Fitting a helical minibinder to a Panacea domain protein

A phenylalanine projects from a strand of our target, the antitoxin SocA-like Panacea domain-containing protein of Ligilactobacillus ruminis. It shares the site with a second phenylalanine, an isoleucine, a histidine-bearing loop and part of a helix. All structures and binding outcomes here are computed predictions, not measurements.

Target sequence: MRIAIQEPIAVANFIIEIANENKKSITNLKLQKIMFFLQGYCLARYGEPIINGNFSKWKYGPVQVSVYDEFKIYASGPIAHLSSKIVKKDNKFEFVCEKLNLADKSIESELTAVVKKIMKKKPWELVDITHNHSSWKNFRSDIMNHEAIDYSYEEIESCYKDNVDLLGLQ

Starting binder, 83 residues: MSEDEEEEEIARKILRRKVRKVLREIAEEDGIELTESDVLYLANLMVNRLDPGVVARYAGGTIPESVKADLRQLVVLLAEQRR

Backbone model:
């Protein structure tokens, strides 16, 4: 009950802002892995998801499809802008961004620290962690045939818990 | 994917390419620096808000001057955010 579920784009924008503030570039691939492990962190820590959305099992690991589609314009390169919409009001445009909206700001600080630690890993290190876990590895054939079901919350949580040390969190 | 969804996706790709060209023209005309990422971002924002019928019409034809005026407003707005 202490953490309210958030829209995937709001969480993505939160992660991208952290990268920007720390002068690090972030790609779509790396964003996806950080989102996945942040979801696992929240499931383990709070018993609640932070992201209102499923993760699909793809060739290079877990993917939140709506976030992937948003940032695929940058291909394999750095994400340059937060996800935004344009709204026309009184014949003028405004950029509107979905933002993380947590009632408890101490939780936001905690999640920032977690994101920063995971972000120190190279994208391929994060991919390897997911590939070596049973939640991905046991479904490899289905994944390559585009037939795999999405990650369950239990799978997301266990992938995180089994790999806390590799993620640099303990 | 249905034939209609494939046709729409193709039309959106075509229109995004046309809009990117117009954005680069605006930047040159107005002396505003846009990175390639800026151009990709603004084109995506403009095209994503358009209904499929509008997308099909603009993809197959000429982008109206009213749309170019809207794009110019977006270029200026993005540039102003950087100050």
């Amino acid at each position: 009950m202490r953490i309210a579920i958030q829209e995937p784009i709001a969480v993505a924008n939160f992660i991208i802002e952290i990268a920007n503030e720390n002068k690090k570039s972030i790609t779509n691939l790396k964003l996806q892995k950080i989102m996945f492990f942040l979801q696992g962190y929240c499931l383990a820590r709070y018993g609640e998801p932070i992201i209102n959305g499923n993760f699909s099992k793809w060739k290079y690991g877990p993917v939140q499809v709506s976030v992937y589609d948003e940032f695929k314009i940058y291909a394999s390169g750095p994400i340059a802008h937060l996800s935004s919409k344009i709204v026309k009001k009184d014949n003028k445009f405004e950029f509107v961004c979905e933002k993380l909206n947590l009632a408890d700001k101490s939780i936001e600080s905690e999640l920032t620290a977690v994101v920063k630690k995971i972000m120190k890993k190279k994208p391929w290190e994060l991919v390897d962690i997911t590939h070596n876990h049973s939640s991905w590895k046991n479904f490899r054939s289905d994944i390559m045939n585009h037939e795999a079901i999405d990650y369950s919350y239990e799978e997301i949580e266990s992938c995180y818990k089994d790999n806390v040390d590799l993620l640099g969190l303990q | 994917m249905s034939e209609d969804e494939e046709e729409e996706e193709i039309a959106r790709k075509i229109l995004r390419r046309k809009v990117r060209k117009v954005l680069r023209e605006i930047a040159e005309e107005d002396g505003i620096e846009l990175t390639e990422s800026d151009v990709l971002y603004l084109a995506n924002l403009m095209v994503n808000r358009l209904d499929p019928g509008v997308v099909a019409r603009y993809a197959g034809g000429t982008i109206p001057e009213s749309v170019k005026a809207d794009l110019r407003q977006l270029v200026v707005l993005l540039a102003e955010q950087r100050r």

That phenylalanine is target Phe95. Binder helix 4 lies against it and target Phe93, while binder helix 2 stretches from target Ile73 and Tyr74 past His81 to Ile86. Each mutant is built on the current lead, initially this starting binder, and its mutations are kept only if it ranks higher.

Would Tyr41Pro/Gln81Asn tighten or loosen the predicted grip on the target?

Result: Loosen it, greatly. Binder Tyr41 in helix 2 touches target His81, Ser84 and Phe95 and hydrogen-bonds to Ser84, while binder Gln81 in helix 4 meets the same phenylalanine. The mutant cannot be placed reliably. Proline removes the aromatic ring and may distort the helix, though neither mutation is tested alone.

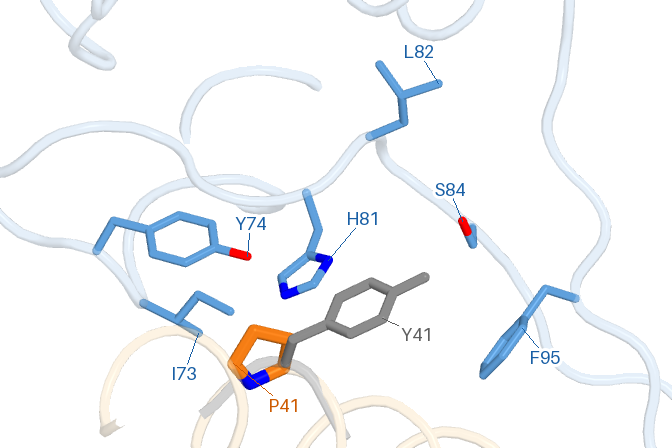
Tyr41Pro overlaid on the earlier pose near target His81, Ser84 and Phe95, with the old side chain gray, the new one orange and target residues blue. In every panel, a dashed line is a polar contact in that particular model; some don't hold up in repeat predictions, and the text doesn't count them.

How does Asp70Phe/Leu77Phe look for binding?

Result: Poor; predicted binding deteriorates sharply. In binder helix 4, Asp70 forms a salt bridge with target Lys88, and Leu77 rests against target Phe93 and Phe95. No dependable pose emerges, perhaps because the charge pair is gone and the new rings crowd the strand.

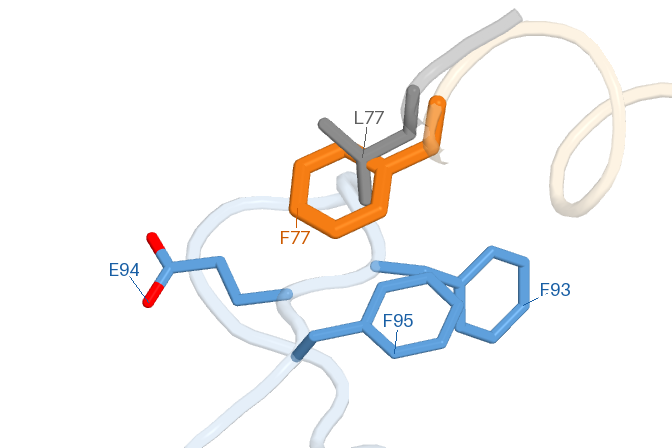
Leu77Phe beside target Phe93, Glu94 and Phe95.

What verdict describes the predicted binding consequence of Arg49Lys/Asp70Val?

Result: Decline, and a steep one. In binder helix 2, Lys49 only grazes target Ile86, which arginine lay against. Binder Val70 still touches target Phe93 but cannot pair with Lys88, and binder Gln73 loses its hydrogen bond to the Phe93 backbone. Any of these losses could contribute.

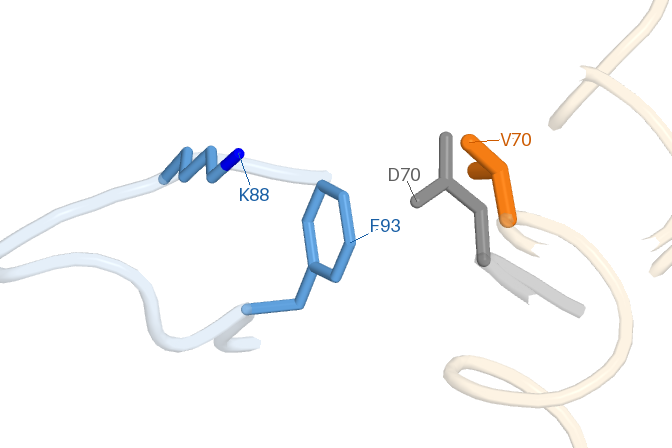
Asp70Val beside target Lys88 and Phe93.

Which tag fits Leu77Tyr/Arg82Leu: better, worse or tie?

Result: Worse, as modeled. In binder helix 4, Tyr77 keeps target Phe95 but loses Phe93, and Leu82 gives up a faint touch on target His81. Binder Leu78 and Gln81 also leave target Phe95, although binder Leu74 gains it. The larger ring may shift how the helix sits.

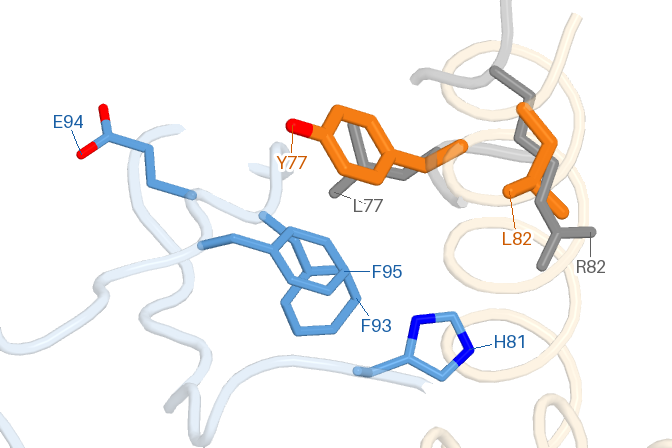
Leu77Tyr/Arg82Leu with target His81, Phe93 and Phe95.

True or false: would Ser37Phe/Arg49Met/Gln73Leu/Leu74Ile cost the binder some binding?

Result: True, binding is predicted to fall. Binder Phe37 reaches beyond target Tyr74 to Pro78 and Ala80, binder Met49 retains target Ile86, and binder Ile74 adds target Phe95. Binder Leu73, however, cannot make glutamine's hydrogen bond to the target Phe93 backbone. Broader nonpolar contact does not guarantee a better fit.

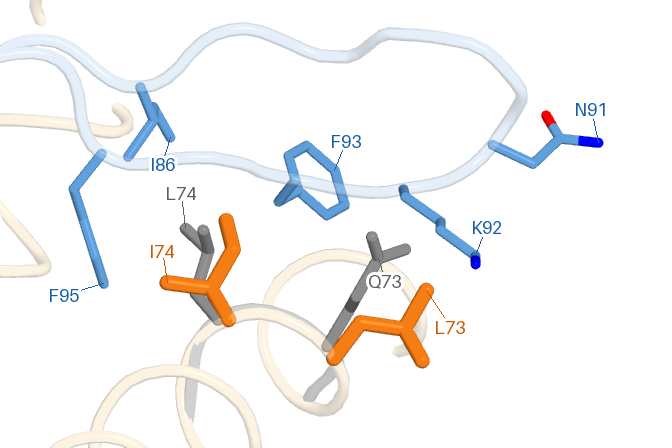
Leu74Ile/Gln73Leu with target Ile86, Phe93 and Phe95.

How should Arg49Tyr/Leu78Asn rank against the current lead?

Result: Above it in predicted binding, so both mutations carry forward. Binder Tyr49 keeps arginine's contact with target Ile86 and adds Phe93. In helix 4, binder Asn78 only skims target His81 and Phe95, where leucine sat snugly. A ring on the hydrophobic strand plausibly outweighs that loss, but the two effects are not separated.

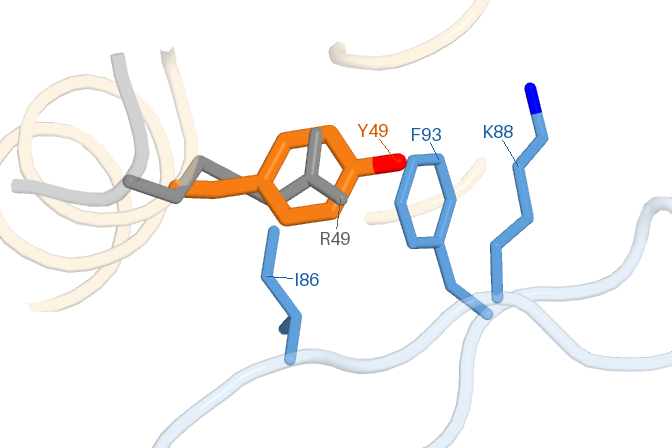
Arg49Tyr beside target Ile86, Lys88 and Phe93.

Would Val22Leu/Asp38Glu/Asp70Glu/Gln73Arg tighten or loosen the modeled grip?

Result: Loosen it, severely, leaving no trustworthy pose. Binder Val22 in helix 1 has no lasting target contact, but binder Asp38, Asp70 and Gln73 make polar links to target His81, Lys88 and the Phe93 backbone, respectively. Longer side chains may misalign those links even where charge is preserved.

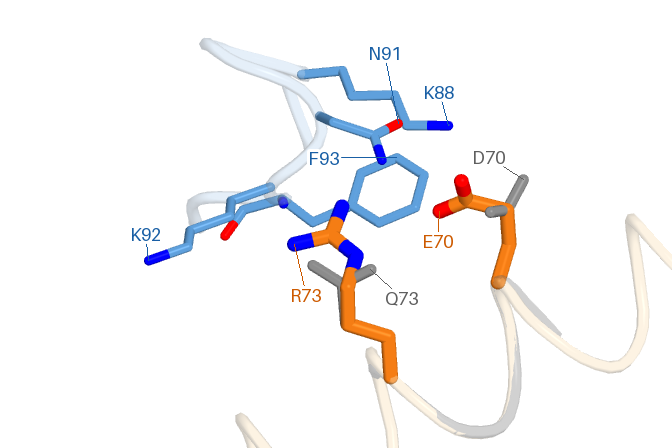
Gln73Arg/Asp70Glu overlaid on the earlier pose near target Lys88, Lys92 and Phe93.

What is the binding outlook for Asp38Ser/Gln73Tyr?

Result: Poor; computed binding weakens. Binder Ser38 preserves the hydrogen bond to target His81, which binder Arg82 now also contacts. Binder Tyr73 lies against target Phe93 without bonding to its backbone, a possible reason for the decline.

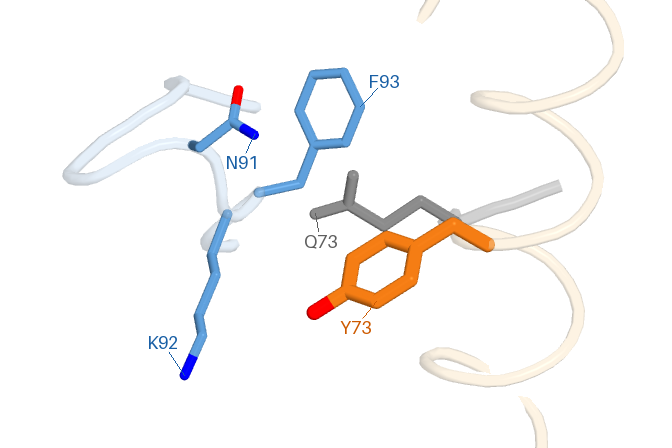
Gln73Tyr beside target Asn91, Lys92 and Phe93.

What is expected for binding with Tyr41Lys/Asn78Tyr?

Result: Decline, by a wide margin. Binder Lys41 keeps target His81 and the Ser84 hydrogen bond and adds a bond to the target Leu82 backbone, but no longer nestles against Ser84. Binder Tyr78 bonds to target His81 and covers Phe95. The contacts hardly explain so large a drop; perhaps flexible, charged lysine replaces a ring poorly.

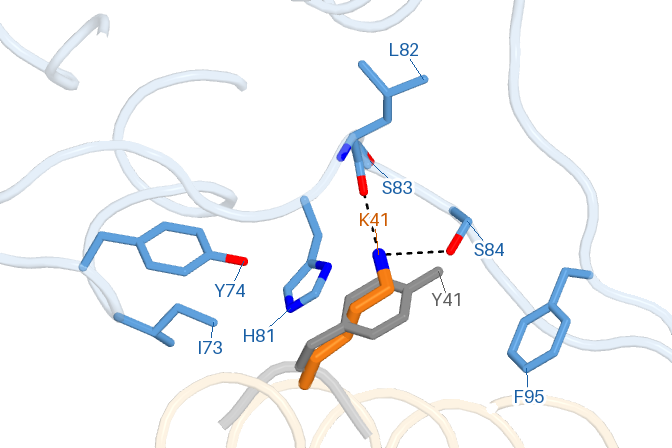
Tyr41Lys with target His81, Leu82, Ser84 and Phe95.

Is Tyr41Trp/Ile63Val better, worse or a tie?

Result: Better by prediction, and it becomes the current lead. Binder Trp41 spans target His81, Ser84 and Phe95, the last of which tyrosine had ceased to reach. It trades the Ser84 hydrogen bond for one to the target Leu82 backbone, and binder Leu40 gains target Ile73. Binder Val63 lies in a loop without steady target contact, so the broad indole, with its NH donor, is the likelier cause.

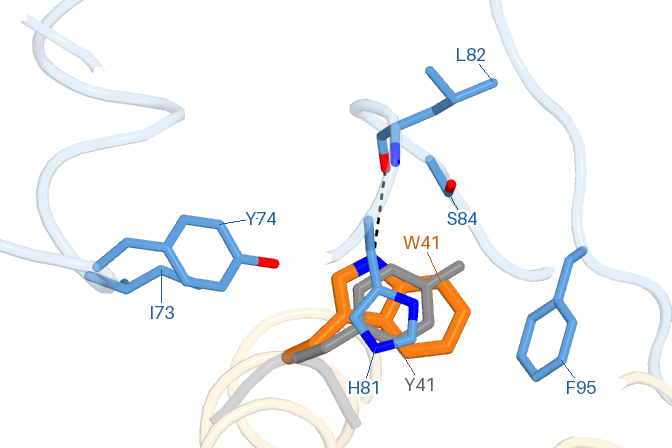
Tyr41Trp with target His81, Leu82, Ser84 and Phe95.

True or false: would Glu6Ile/Glu8Leu/Asn44Lys/Asn78Leu sacrifice some binding?

Result: False; it gains predicted binding, and all four mutations are kept. Binder Asn44 in helix 2 had no persistent contact in the preceding lead. Lysine there forms a salt bridge with target Glu70, bonds to its backbone and lies along target Ile73. Restored binder Leu78 meets target Phe95, while binder positions 6 and 8 in helix 1 stay off the interface. Charge pairing and renewed packing may both help.

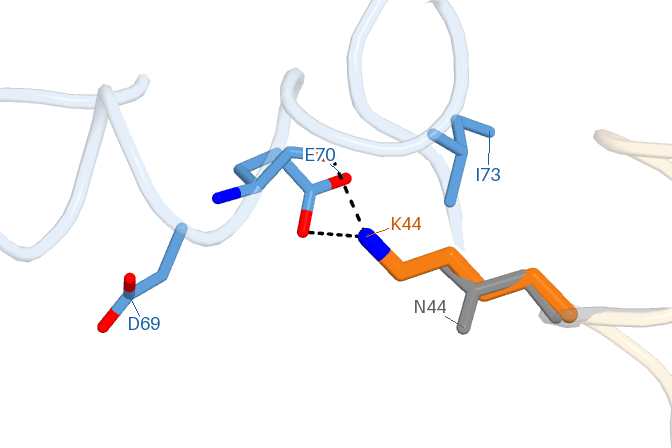
Asn44Lys beside target Asp69, Glu70 and Ile73.

Where should Ser37Glu/Trp41Glu rank against the current lead?

Result: Far below it in predicted binding. Binder Ser37 touches target Tyr74, and binder Trp41 bridges the target's loop and strand. The mutant finds no convincing placement, plausibly because it loses the indole and would have to bury acidic groups.

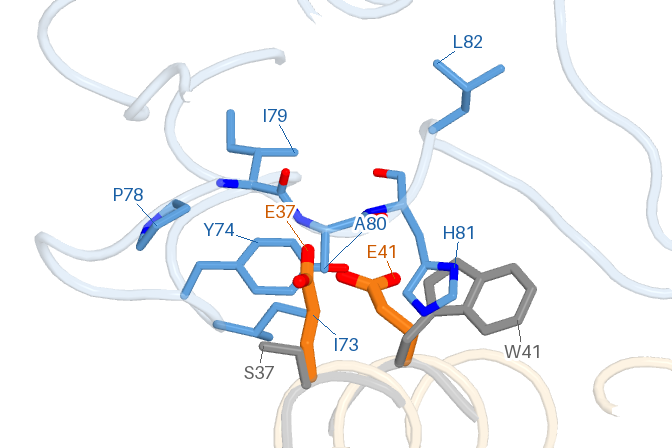
Trp41Glu/Ser37Glu overlaid on the earlier pose near target Tyr74, His81 and Leu82.

Would Lys44Tyr/Leu74Arg tighten or loosen the expected hold?

Result: Loosen it, drastically. Binder Tyr44 hydrogen-bonds to target Glu70 but forfeits the salt bridge. In helix 4, binder Arg74 keeps target Ile86 but loses Phe93, bringing charge to a greasy patch that probably disfavors it. Binder Trp41 and Leu45 also lose target Ser84, and binder Tyr49 loses target Ile86.

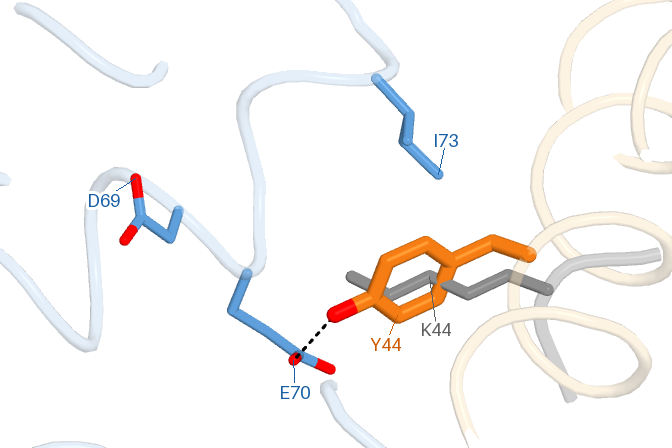
Lys44Tyr beside target Asp69, Glu70 and Ile73.

How does binding look with Trp41Tyr/Tyr49Ser/Leu77Ile/Gln81Trp?

Result: Poor; modeled binding drops heavily. Binder Tyr41 bonds to target Ser84 instead of Leu82. Binder Ser49 and Ile77 both lose target Phe93, and Ile77 also loses target Glu94. Target Phe95 stays against binder position 81 but exchanges binder Leu78 for Leu74. Thinner coverage of target Phe93 may be part of the cost.

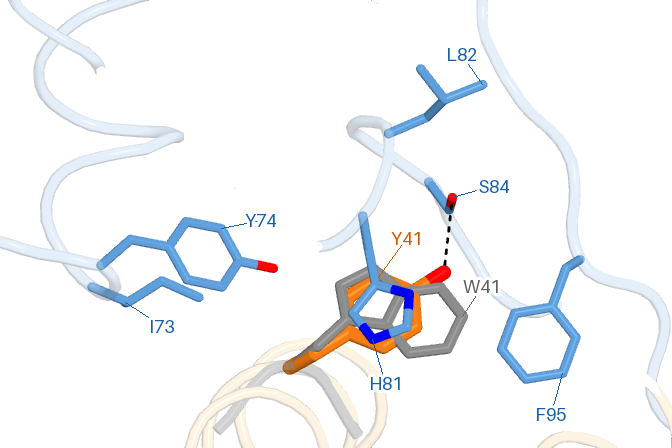
Trp41Tyr with target His81, Leu82, Ser84 and Phe95.

Which word sums up predicted binding for Ser37Gln/Lys44His/Tyr49Met/Asp70Trp?

Result: Decline, a large one. Binder Gln37 adds target Ala80, but binder Met49 misses target Phe93. Binder His44 and Trp70 stay in contact with the target yet give up the salt bridges to its Glu70 and Lys88, which packing may not replace.

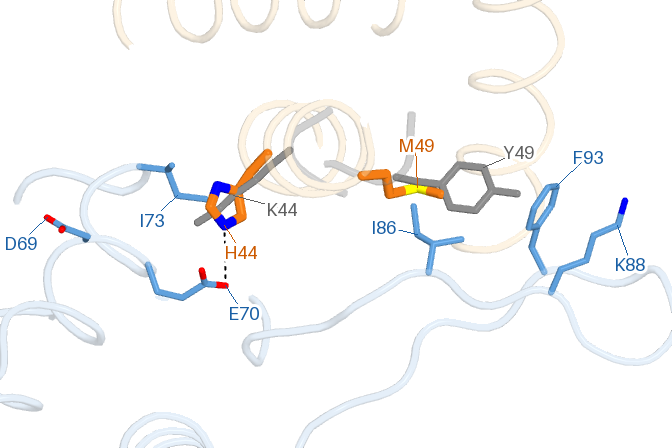
Lys44His/Tyr49Met with target Glu70, Ile73, Ile86 and Phe93.

Should Ser37Gln/Leu40Ile/Tyr49Asn/Leu74Tyr be tagged better, worse or tie?

Result: Worse, and the predicted gap is large. Binder Gln37 again adds target Ala80, and binder Ile40 and Tyr74 keep their predecessors' partners. Binder Asn49 exchanges packing against target Ile86 and Phe93 for a bond to the Ile86 backbone, and binder Asp70 loses its salt bridge. Both losses may matter.

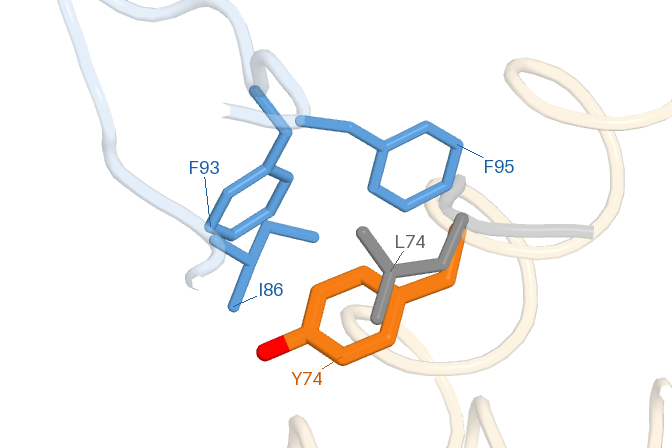
Leu74Tyr beside target Ile86, Phe93 and Phe95.

The best design overall carries Glu6Ile/Glu8Leu/Tyr41Trp/Asn44Lys/Arg49Tyr/Ile63Val. Its interface is modeled with confidence, and it is predicted to bind far better than the starting binder.

Final sequence: MSEDEIELEIARKILRRKVRKVLREIAEEDGIELTESDVLWLAKLMVNYLDPGVVARYAGGTVPESVKADLRQLVVLLAEQRR

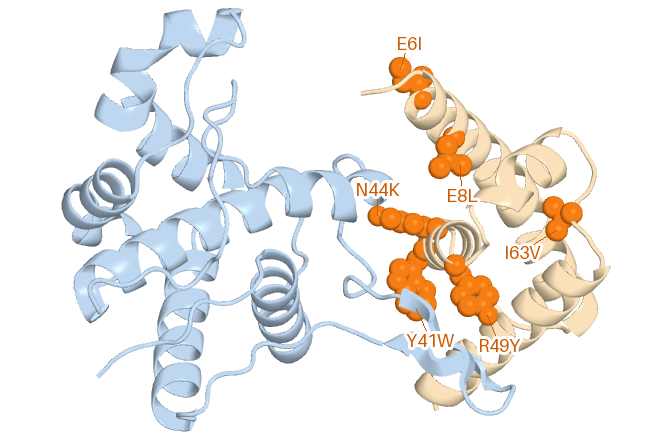
The whole final complex, with the target pale blue, the binder pale orange and side chains that differ from the start as orange spheres.

What does this target want from a binder? Mutations always came in groups, so each preference is an inference. On binder helix 2, the predictions favor tryptophan at 41 against target His81, Ser84 and Phe95, lysine at 44 opposite target Glu70, and tyrosine at 49 across target Ile86 and Phe93. On binder helix 4, they favor aspartate at 70 for target Lys88, glutamine at 73, and leucines at 74 and 77 over the hydrophobic strand. Leucine also suits binder position 78, although one improved design had asparagine there.

The predictions disfavor mutants with proline or a charged residue at binder position 41, reshaped or charged replacements for the leucines at 74 and 77, or either salt bridge removed. Extra contacts elsewhere are not expected to make up for disturbing this hydrophobic center and its flanking charge pairs.